# Shaping a nanobody against a CheW-like domain

A glutamate in a loop of the target sits among the serine and aromatic side chains of a 126-residue nanobody, with neighbouring strands and the target's C-terminus forming much of the remaining site. That target is a CheW-like domain-containing protein from unclassified Candidatus Omnitrophota. Every structure and binding effect here is computed rather than measured.

Target sequence: MSTDTDQKAEDRASAQDLALKDIEGSVILIQGVFKPAVFNLLPKGNGNEVFVMEGRPSLESANTTCQELLGRKIRPTLIADNMAGFLFYKRLVKEVWLSYQMADEQGALCQIGGLILGVLGKRHHVPVKLYPSSEESKLMGKQRDIFYFQGVKVAPANIKGYVPLMEWLPREYITEIHA

Starting nanobody: EVQLVESGGGVVQPGGSLRLSCAASGFTFSDYSMHWVRQAPGKGPEWVSSIFSSGWASLYADSVKGRFTISRDNSKNTLYLQMNSLRPEDTALYYCARTPRLLFYLSILIFDLDYSSQGTLVTVSS

Backbone model:
Amino acid sequence: MSTDTDQKAEDRASAQDLALKDIEGSVILIQGVFKPAVFNLLPKGNGNEVFVMEGRPSLESANTTCQELLGRKIRPTLIADNMAGFLFYKRLVKEVWLSYQMADEQGALCQIGGLILGVLGKRHHVPVKLYPSSEESKLMGKQRDIFYFQGVKVAPANIKGYVPLMEWLPREYITEIHA
Amino acid sequence: EVQLVESGGGVVQPGGSLRLSCAASGFTFSDYSMHWVRQAPGKGPEWVSSIFSSGWASLYADSVKGRFTISRDNSKNTLYLQMNSLRPEDTALYYCARTPRLLFYLSILIFDLDYSSQGTLVTVSS
């Protein structure tokens, strides 16, 4: 009984917090796990909304980055990895923050999903800013990592999984890179 | 026969500015990433800033971000460091260095950088 009421209240509050007109051009879209001091660079004041990509399969953005932001009294909005295009099409995104673990003349090694965000940023003329990762990740995950989401099997048996965890972001998609 | 010759150092008051130059010869400048490193009296070397060989991106130590700007002119084989809002803690011998490829790992600076024999001294005092 109280569970149904709590769920409806949460749903209404979330919808009110995400009115598209109120956040147009104000979203800082973040993916990855960063050194904590990076968040000292977030703009203060009105007109800044922080959206965090969930970061499948590890979910480290959803968990680690959101917890760090909450500790700084910044309430992030979580977004699933496949929903970023909607934000750009609606002109919500002001800039993109990606974590990287190495960089050279070709660009930077980012968590999987950074290339899609880099392409979207370039296509929509939104700056893409890179900051150092707090962690070093493996290049590939286990097949099991893609077939389960929070303990729920998301695909039928007897198919193959492919789980890159890092990808190279070409320098043409990078507006700024920070040490 | 690699040569890196720094210039532009001097004495300046806090809040002042200086522009350092590093003239390179004896190698193909555009093939190398370039770096500024400083060493204060009685301390070890401290990485200041780096720039990729093409100039596509620049990186800065936290202590100088927003105040210093690294740049390069590959047509003149010259590396620059514009230093603004100077502080007494910026007092050091500044020298440039090269690496054949810049590989930046999670704030790890590689210590096999080439150094010039002289450097240029920057003194910030009232």

Numbering runs sequentially along each chain, without an antibody scheme, making that glutamate target E105. Residues belong to the binder unless marked as the target's. Each mutant is made from, and compared with, the best design so far, called the incumbent.

## 1. S53D/W56Q/Y105K

S53 hydrogen-bonds to target E105, and Y105 rests on target M102. W56 bonds to the backbone of target D104 and lies against target E105, G107, R171, I174 and I177. Does S53D/W56Q/Y105K make a better or a worse binder?

A far worse one, by prediction, so the start remains the incumbent. No reliable pose emerges. Placing an aspartate beside a glutamate and removing a broad indole ring are both plausible costs.

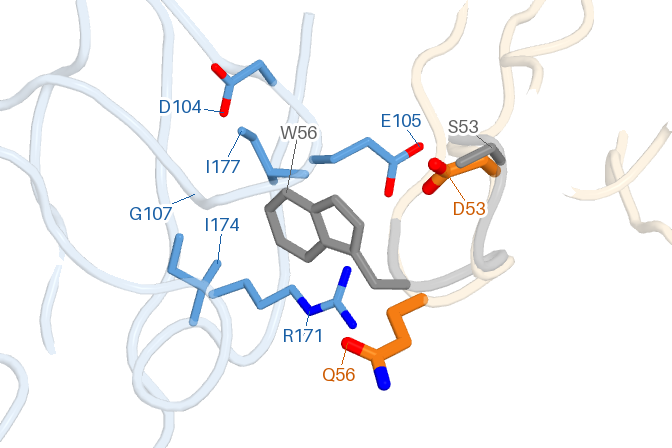
W56Q and S53D are laid onto the incumbent's pose, with old side chains gray, new ones orange and target residues, including E105, R171 and I174, blue. These views use one predicted model apiece and draw its polar contacts as dashes; the description keeps to bonds found in a majority of the models.

## 2. L102N/F104P/S107R

L102 grazes target A103 and D104, F104 pairs backbones with target A103 and touches target A179, and S107 hydrogen-bonds to target K35. Is binding enhanced by L102N/F104P/S107R?

No, predicted binding is diminished, and the mutant is set aside. Its placement is uncertain, but proline lacks the amide hydrogen that backbone pairing can require, and arginine may repel the target's lysine.

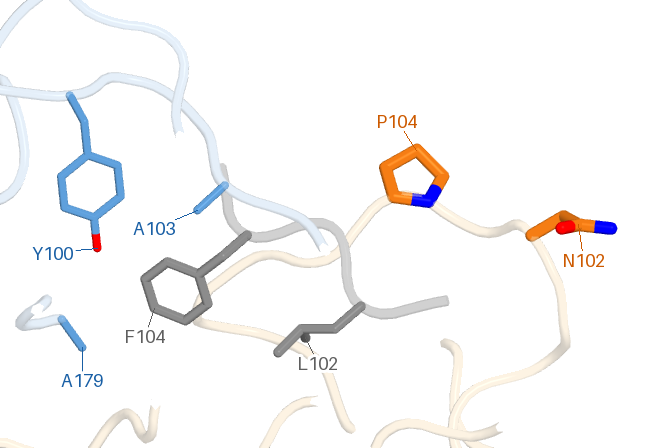
F104P and L102N are overlaid on the incumbent's pose near target Y100, A103 and A179.

## 3. S53R/L103F/S107G

S53 hydrogen-bonds to target E105, L103 leans on target M102, and S107 bonds to target K35. Is binding impaired by S53R/L103F/S107G?

Not at all; it is predicted to be enhanced, and this mutant becomes the incumbent. R53 keeps a backbone hydrogen bond with target E105 and lies against it, while F103 touches target M102 and D104. G107 gives up the serine's bond, but L106 gains a backbone bond with target K35; F52 loses target A103. Glycine may let the loop settle, and arginine may suit the acidic surroundings, though neither effect is isolated.

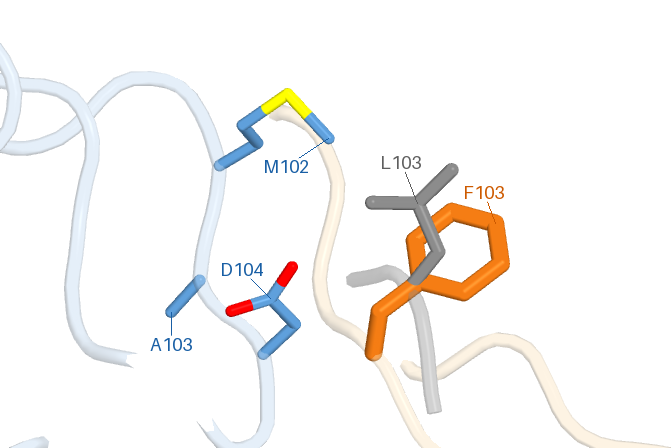
L103F appears beside target M102, A103 and D104.

## 4. W56D/F104V/G107F

W56 bonds to the backbones of target D104 and E105, and F104 pairs with target A103. G107 only skims target K35, Y100, P132 and A179. How would binding shift with W56D/F104V/G107F?

It would likely weaken greatly, the prediction says, and the incumbent stays. Without a dependable pose the cause is conjecture: aspartate brings negative charge to an acidic loop, and phenylalanine may not fit where glycine sits.

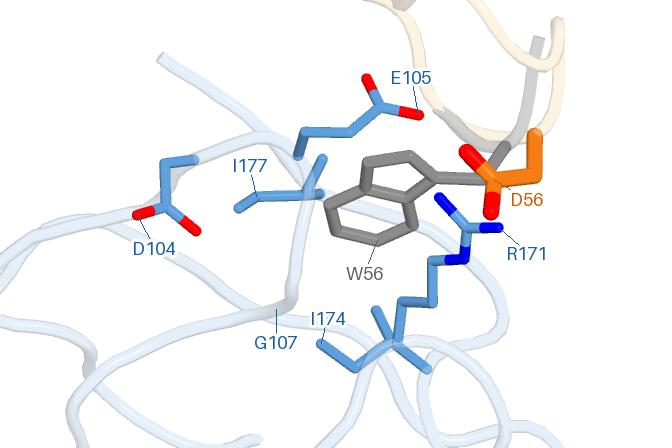
W56D is superimposed on the incumbent's pose among target D104, E105, R171 and I174.

## 5. S54L/S58Y/Y105R

S54 hydrogen-bonds to target E105 and R171, S58 brushes target I177, and Y105 rests on target M102 while bonding to target E136. Is S54L/S58Y/Y105R enhancing, neutral or detrimental to affinity?

Strongly detrimental, as computed, so it is dropped. The complex cannot be placed with confidence. Leucine has no hydroxyl to continue the serine's side-chain bonds, which may be part of the cost.

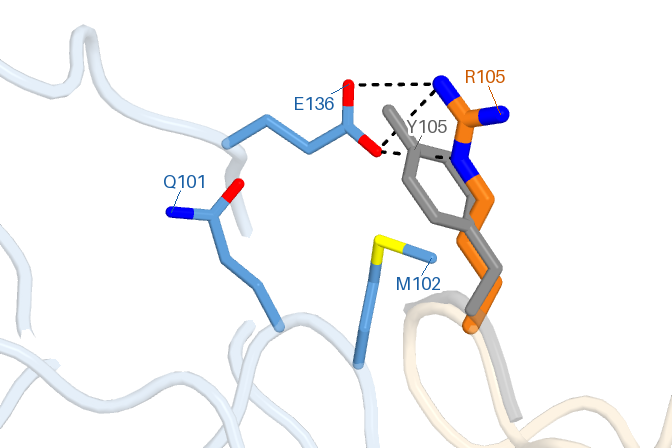
Y105R is shown with target Q101, M102 and E136.

## 6. F52L/A57V/S58T

F52 lies against target D104 and E105, while A57 and S58 scarcely reach target I177. Does F52L/A57V/S58T turn this into a better or a worse binder?

A worse binder in the model, leaving the incumbent in place. V57 now presses on target I177, and R53 gains a salt bridge with target E105. However, L52 loses target D104, and both S54 and W56 lose hydrogen bonds to target E105. Disturbing that network seems to outweigh the gains.

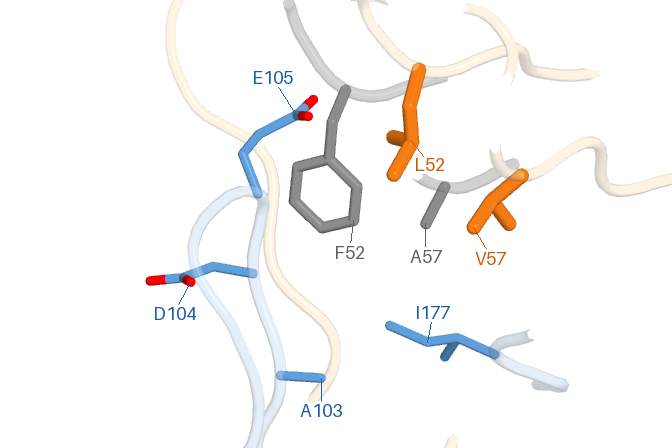
F52L and A57V are drawn with target A103, D104, E105 and I177.

## 7. A57M/F104Y/L106Y

A57 grazes target I177, and F104 meets target A103 and A179. L106 makes backbone bonds with target K35 and Q101 and touches target E135 and E136. Does A57M/F104Y/L106Y enhance binding?

No, modelled binding is diminished, and the replacements are not kept. M57 and Y104 both settle against target Y100 and A103, while Y106 adds a bond to target Q101 but loses the one with target K35. These contacts do not clearly explain the decline.

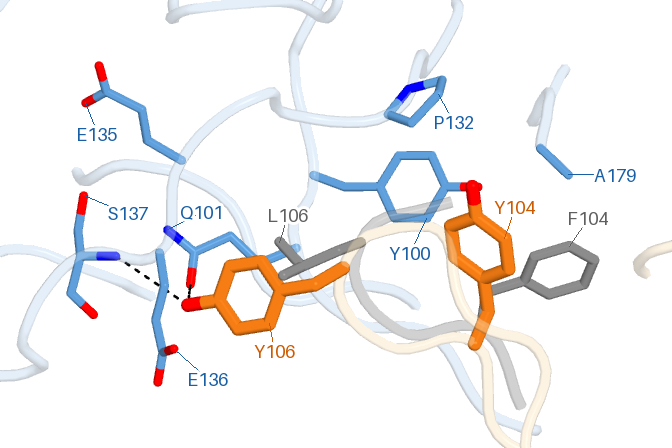
L106Y and F104Y appear with target Y100, Q101, E135, E136 and A179.

## 8. R53H/S54E/G107M

R53 and S54 both hold target E105, S54 also bonds to target R171, and G107 sits lightly by target K35 and Y100. Is binding impaired by R53H/S54E/G107M?

Yes, severely impaired in the prediction, so the incumbent stands. No trustworthy arrangement is found. The new glutamate may repel target E105, and methionine may crowd the space around position 107.

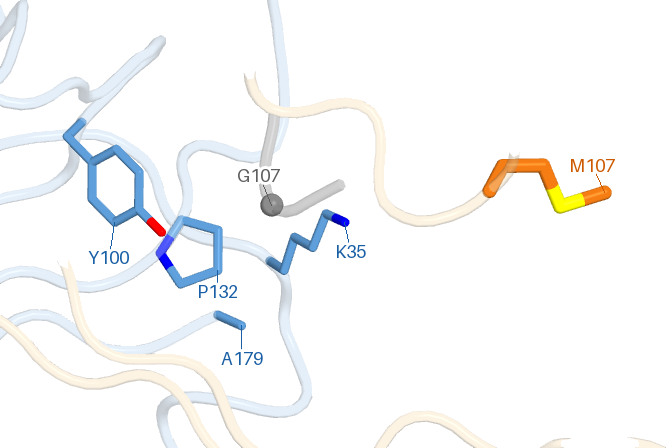
G107M is laid onto the incumbent's pose amid target K35, Y100, P132 and A179.

## 9. R53P/S54Y/L102E

R53 has a backbone bond with target E105, S54 links target E105 and R171, and L102 skirts target D104 and E105. How would binding shift if the binder took on R53P/S54Y/L102E?

It is expected to weaken sharply, and nothing carries forward. The pose is unresolved. Proline could disrupt the backbone bond, tyrosine could be too large, and glutamate adds charge near an already acidic patch.

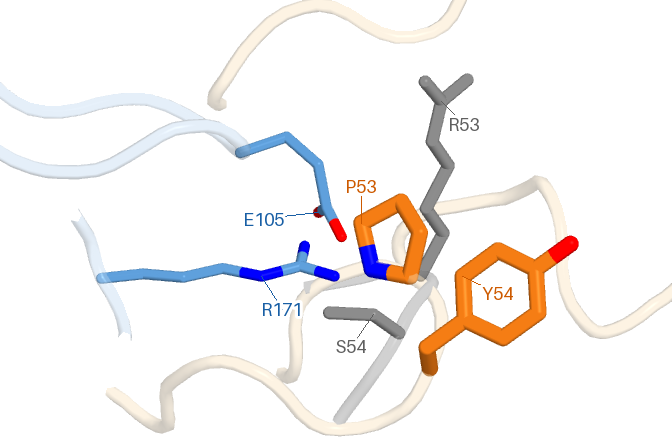
S54Y and R53P are overlaid on the incumbent's pose beside target E105 and R171.

## 10. R53S/S54K/F104Y

R53 lies along target E105, S54 bonds to target E105 and R171, and F104 contacts target A103 and A179. How should the effect of R53S/S54K/F104Y be classed: enhancing, neutral or detrimental?

Detrimental to predicted affinity, so the incumbent remains. S53 bonds to target E105 and Y104 spreads onto target Y100 and I177, but K54 merely rests against target R171. W56 loses target G107, and L59 loses target A179. The missing hydrogen bonds at position 54 are a likely contributor.

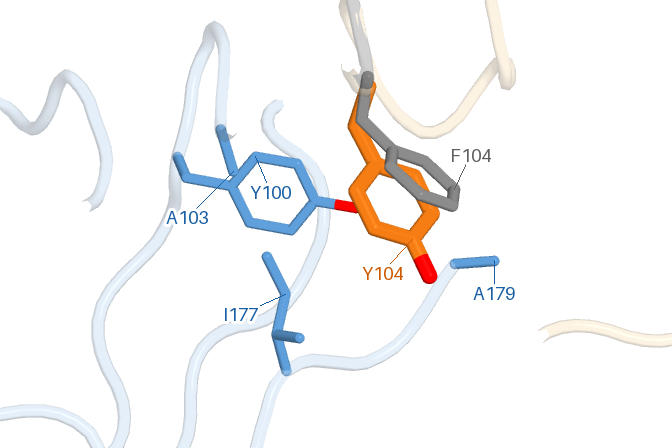
F104Y is shown among target Y100, A103, I177 and A179.

## 11. F104V/Y105L/L106Y

F104 and L106 pair backbones with target A103 and Q101 respectively, while Y105 touches target M102 and bonds to target E136. Does F104V/Y105L/L106Y give a better or a worse binder?

A better binder, by prediction, and the new incumbent. V104 trades target A179 for packing against target Y100 and A103. L105 keeps target M102 without the tyrosine's bond, and Y106 lies on target Q101 and E136. The backbone bonds survive, including that with target K35. L106Y also occurs in the losing seventh mutant, so its value may depend on its neighbours.

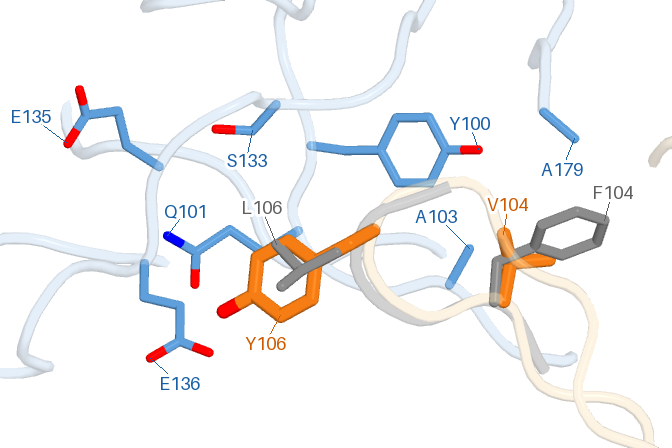
L106Y and F104V are drawn with target Y100, Q101, A103 and E136.

## 12. S54G/Y106G/I110K

S54 bonds to target E105 and R171, Y106 covers target Q101 and E136, and I110 has no lasting contact with the target. Is binding enhanced by S54G/Y106G/I110K?

No, computed binding is greatly diminished, and the mutant is discarded. G54 loses the serine's bonds, G106 keeps only its backbone bonds, and K110 stays clear of the target. S33 picks up a bond to target E105, but W56 loses its bond to target D104 and V104 its packing on target A103. Backbone pairing alone appears insufficient.

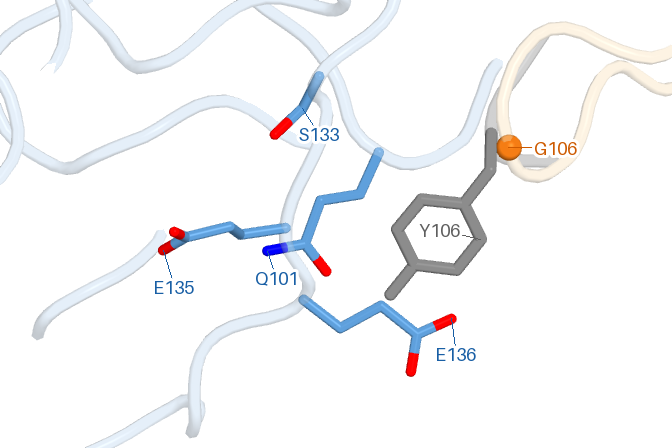
Y106G appears beside target Q101, S133, E135 and E136.

## 13. S54E/L102Y/L105I

S54 bridges target E105 and R171, L102 only brushes target A103 through E105, and L105 rests on target M102. Does S54E/L102Y/L105I impair binding?

Yes, heavily, according to the model, and the incumbent is unchanged. No convincing pose results. As in the eighth mutant, a glutamate beside target E105 is a reasonable suspect, though its companions may share the blame.

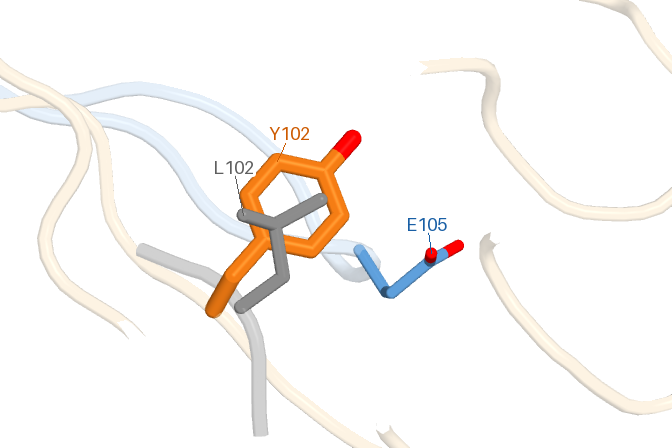
L102Y is shown with target E105.

## 14. V104K/Y106Q/G107L

V104 nestles against target Y100 and A103, Y106 lies on target Q101 and E136, and G107 hardly meets the target. How would binding respond to V104K/Y106Q/G107L?

It is predicted to weaken greatly, so the incumbent holds. The new contacts cannot be read reliably. A charge in a nonpolar spot, a lost ring and added bulk at position 107 could each hurt.

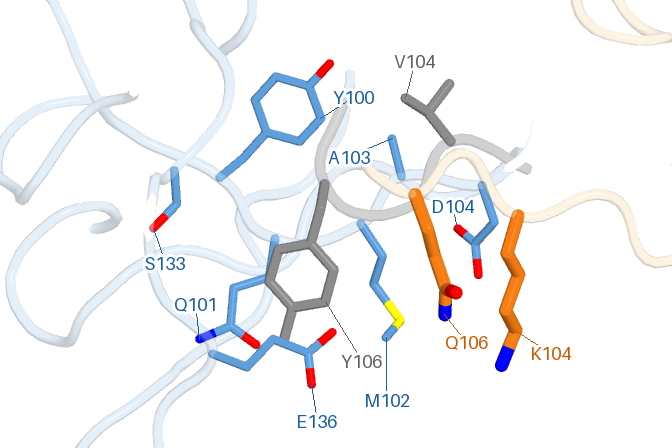
Y106Q and V104K appear with target Y100, Q101, A103 and E136.

## 15. R53K/L59V/F103D

R53 contacts target E105, L59 spans target I177, H178 and A179, and F103 leans on target D104. Is the effect of R53K/L59V/F103D enhancing, neutral or detrimental?

Highly detrimental to modelled affinity, and the mutant is left behind. Its geometry is in doubt, but aspartate may repel target D104, and the shorter valine may not reach the target's C-terminal residues.

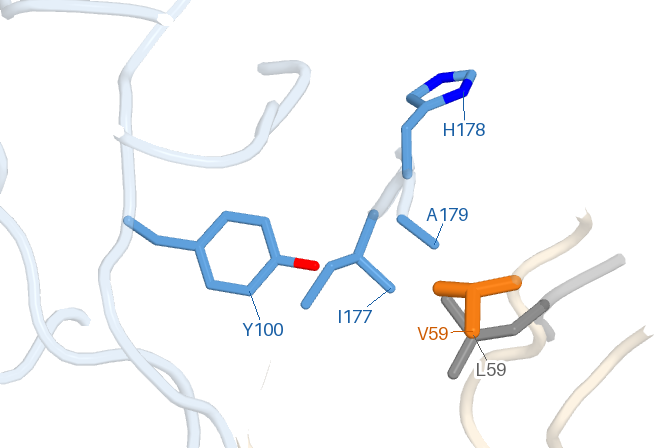
L59V is drawn with target Y100, I177, H178 and A179.

## 16. F103L/L105Y/Y106F

F103 touches target D104, L105 touches target M102, and Y106 covers target Q101 and E136. Does F103L/L105Y/Y106F make the binder better or worse?

Better, as predicted by the model, and it takes over as incumbent. L103 and Y105, both starting residues, rest on target M102. F106 keeps the backbone bonds and extends its packing to target S133 and E135. A ring without the hydroxyl may seat more fully, although the three replacements cannot be separated.

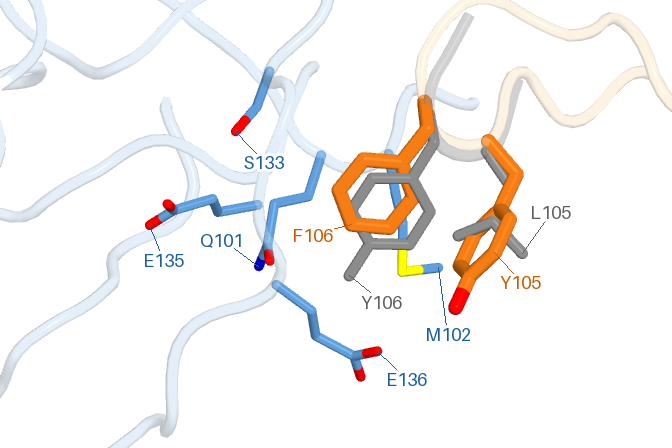
Y106F and L105Y are shown with target Q101, M102, S133, E135 and E136.

## 17. L59S/Y105G/F106R

L59 lies across target I177 through A179, Y105 rests on target M102, and F106 covers target Q101, S133, E135 and E136. Is binding enhanced by L59S/Y105G/F106R?

No, predicted binding is drastically diminished, and the incumbent stays. No credible pose is obtained. Arginine might seem suited to the nearby glutamates, but the loss of hydrophobic packing probably outweighs any attraction.

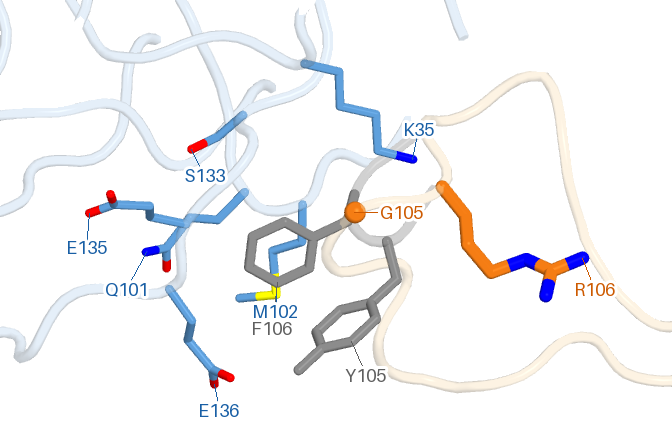
F106R and Y105G appear with target K35, Q101, M102, E135 and E136.

## What this target wants from a binder

The sixteenth mutant is the best overall and differs from the start by S53R/F104V/L106F/S107G. It is predicted to bind far better than the start, with moderate confidence in its modelled interface.

Final nanobody: EVQLVESGGGVVQPGGSLRLSCAASGFTFSDYSMHWVRQAPGKGPEWVSSIFRSGWASLYADSVKGRFTISRDNSKNTLYLQMNSLRPEDTALYYCARTPRLLVYFGILIFDLDYSSQGTLVTVSS

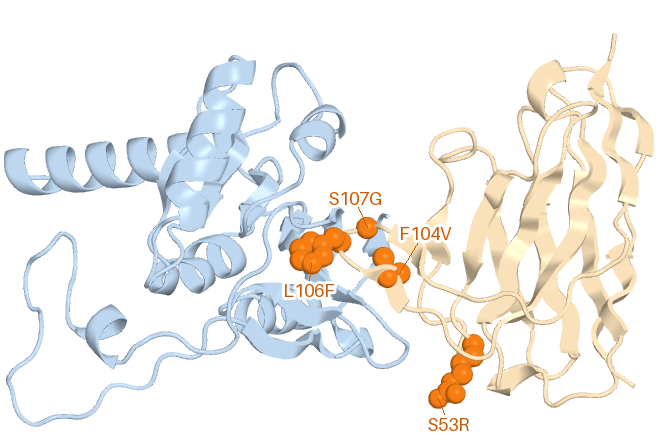
The whole final complex shows the target in pale blue, the binder in pale orange and the side chains that differ from the start as orange spheres.

Because replacements always come in threes, preferences at single positions are inferences. Around target E105 and R171, the predictions favor a small hydroxyl at binder position 54, flanked by aromatic F52 and W56, with R53 keeping its backbone bond. They also favor retaining leucine at 59 against the target's C-terminus.

Along target Y100 through A103, they favor backbone pairing from binder positions 104 and 106, supported by hydrophobic side chains: compact valine at 104, phenylalanine at 106, and leucine or an aromatic residue at 103 and 105, followed by glycine at 107.

The predictions argue against acidic side chains near target D104 and E105, proline where the backbone bonds, bulk at 107, and replacing S54 or W56. Extra contacts alone do not ensure better predicted binding, especially when existing hydrogen bonds are lost in exchange.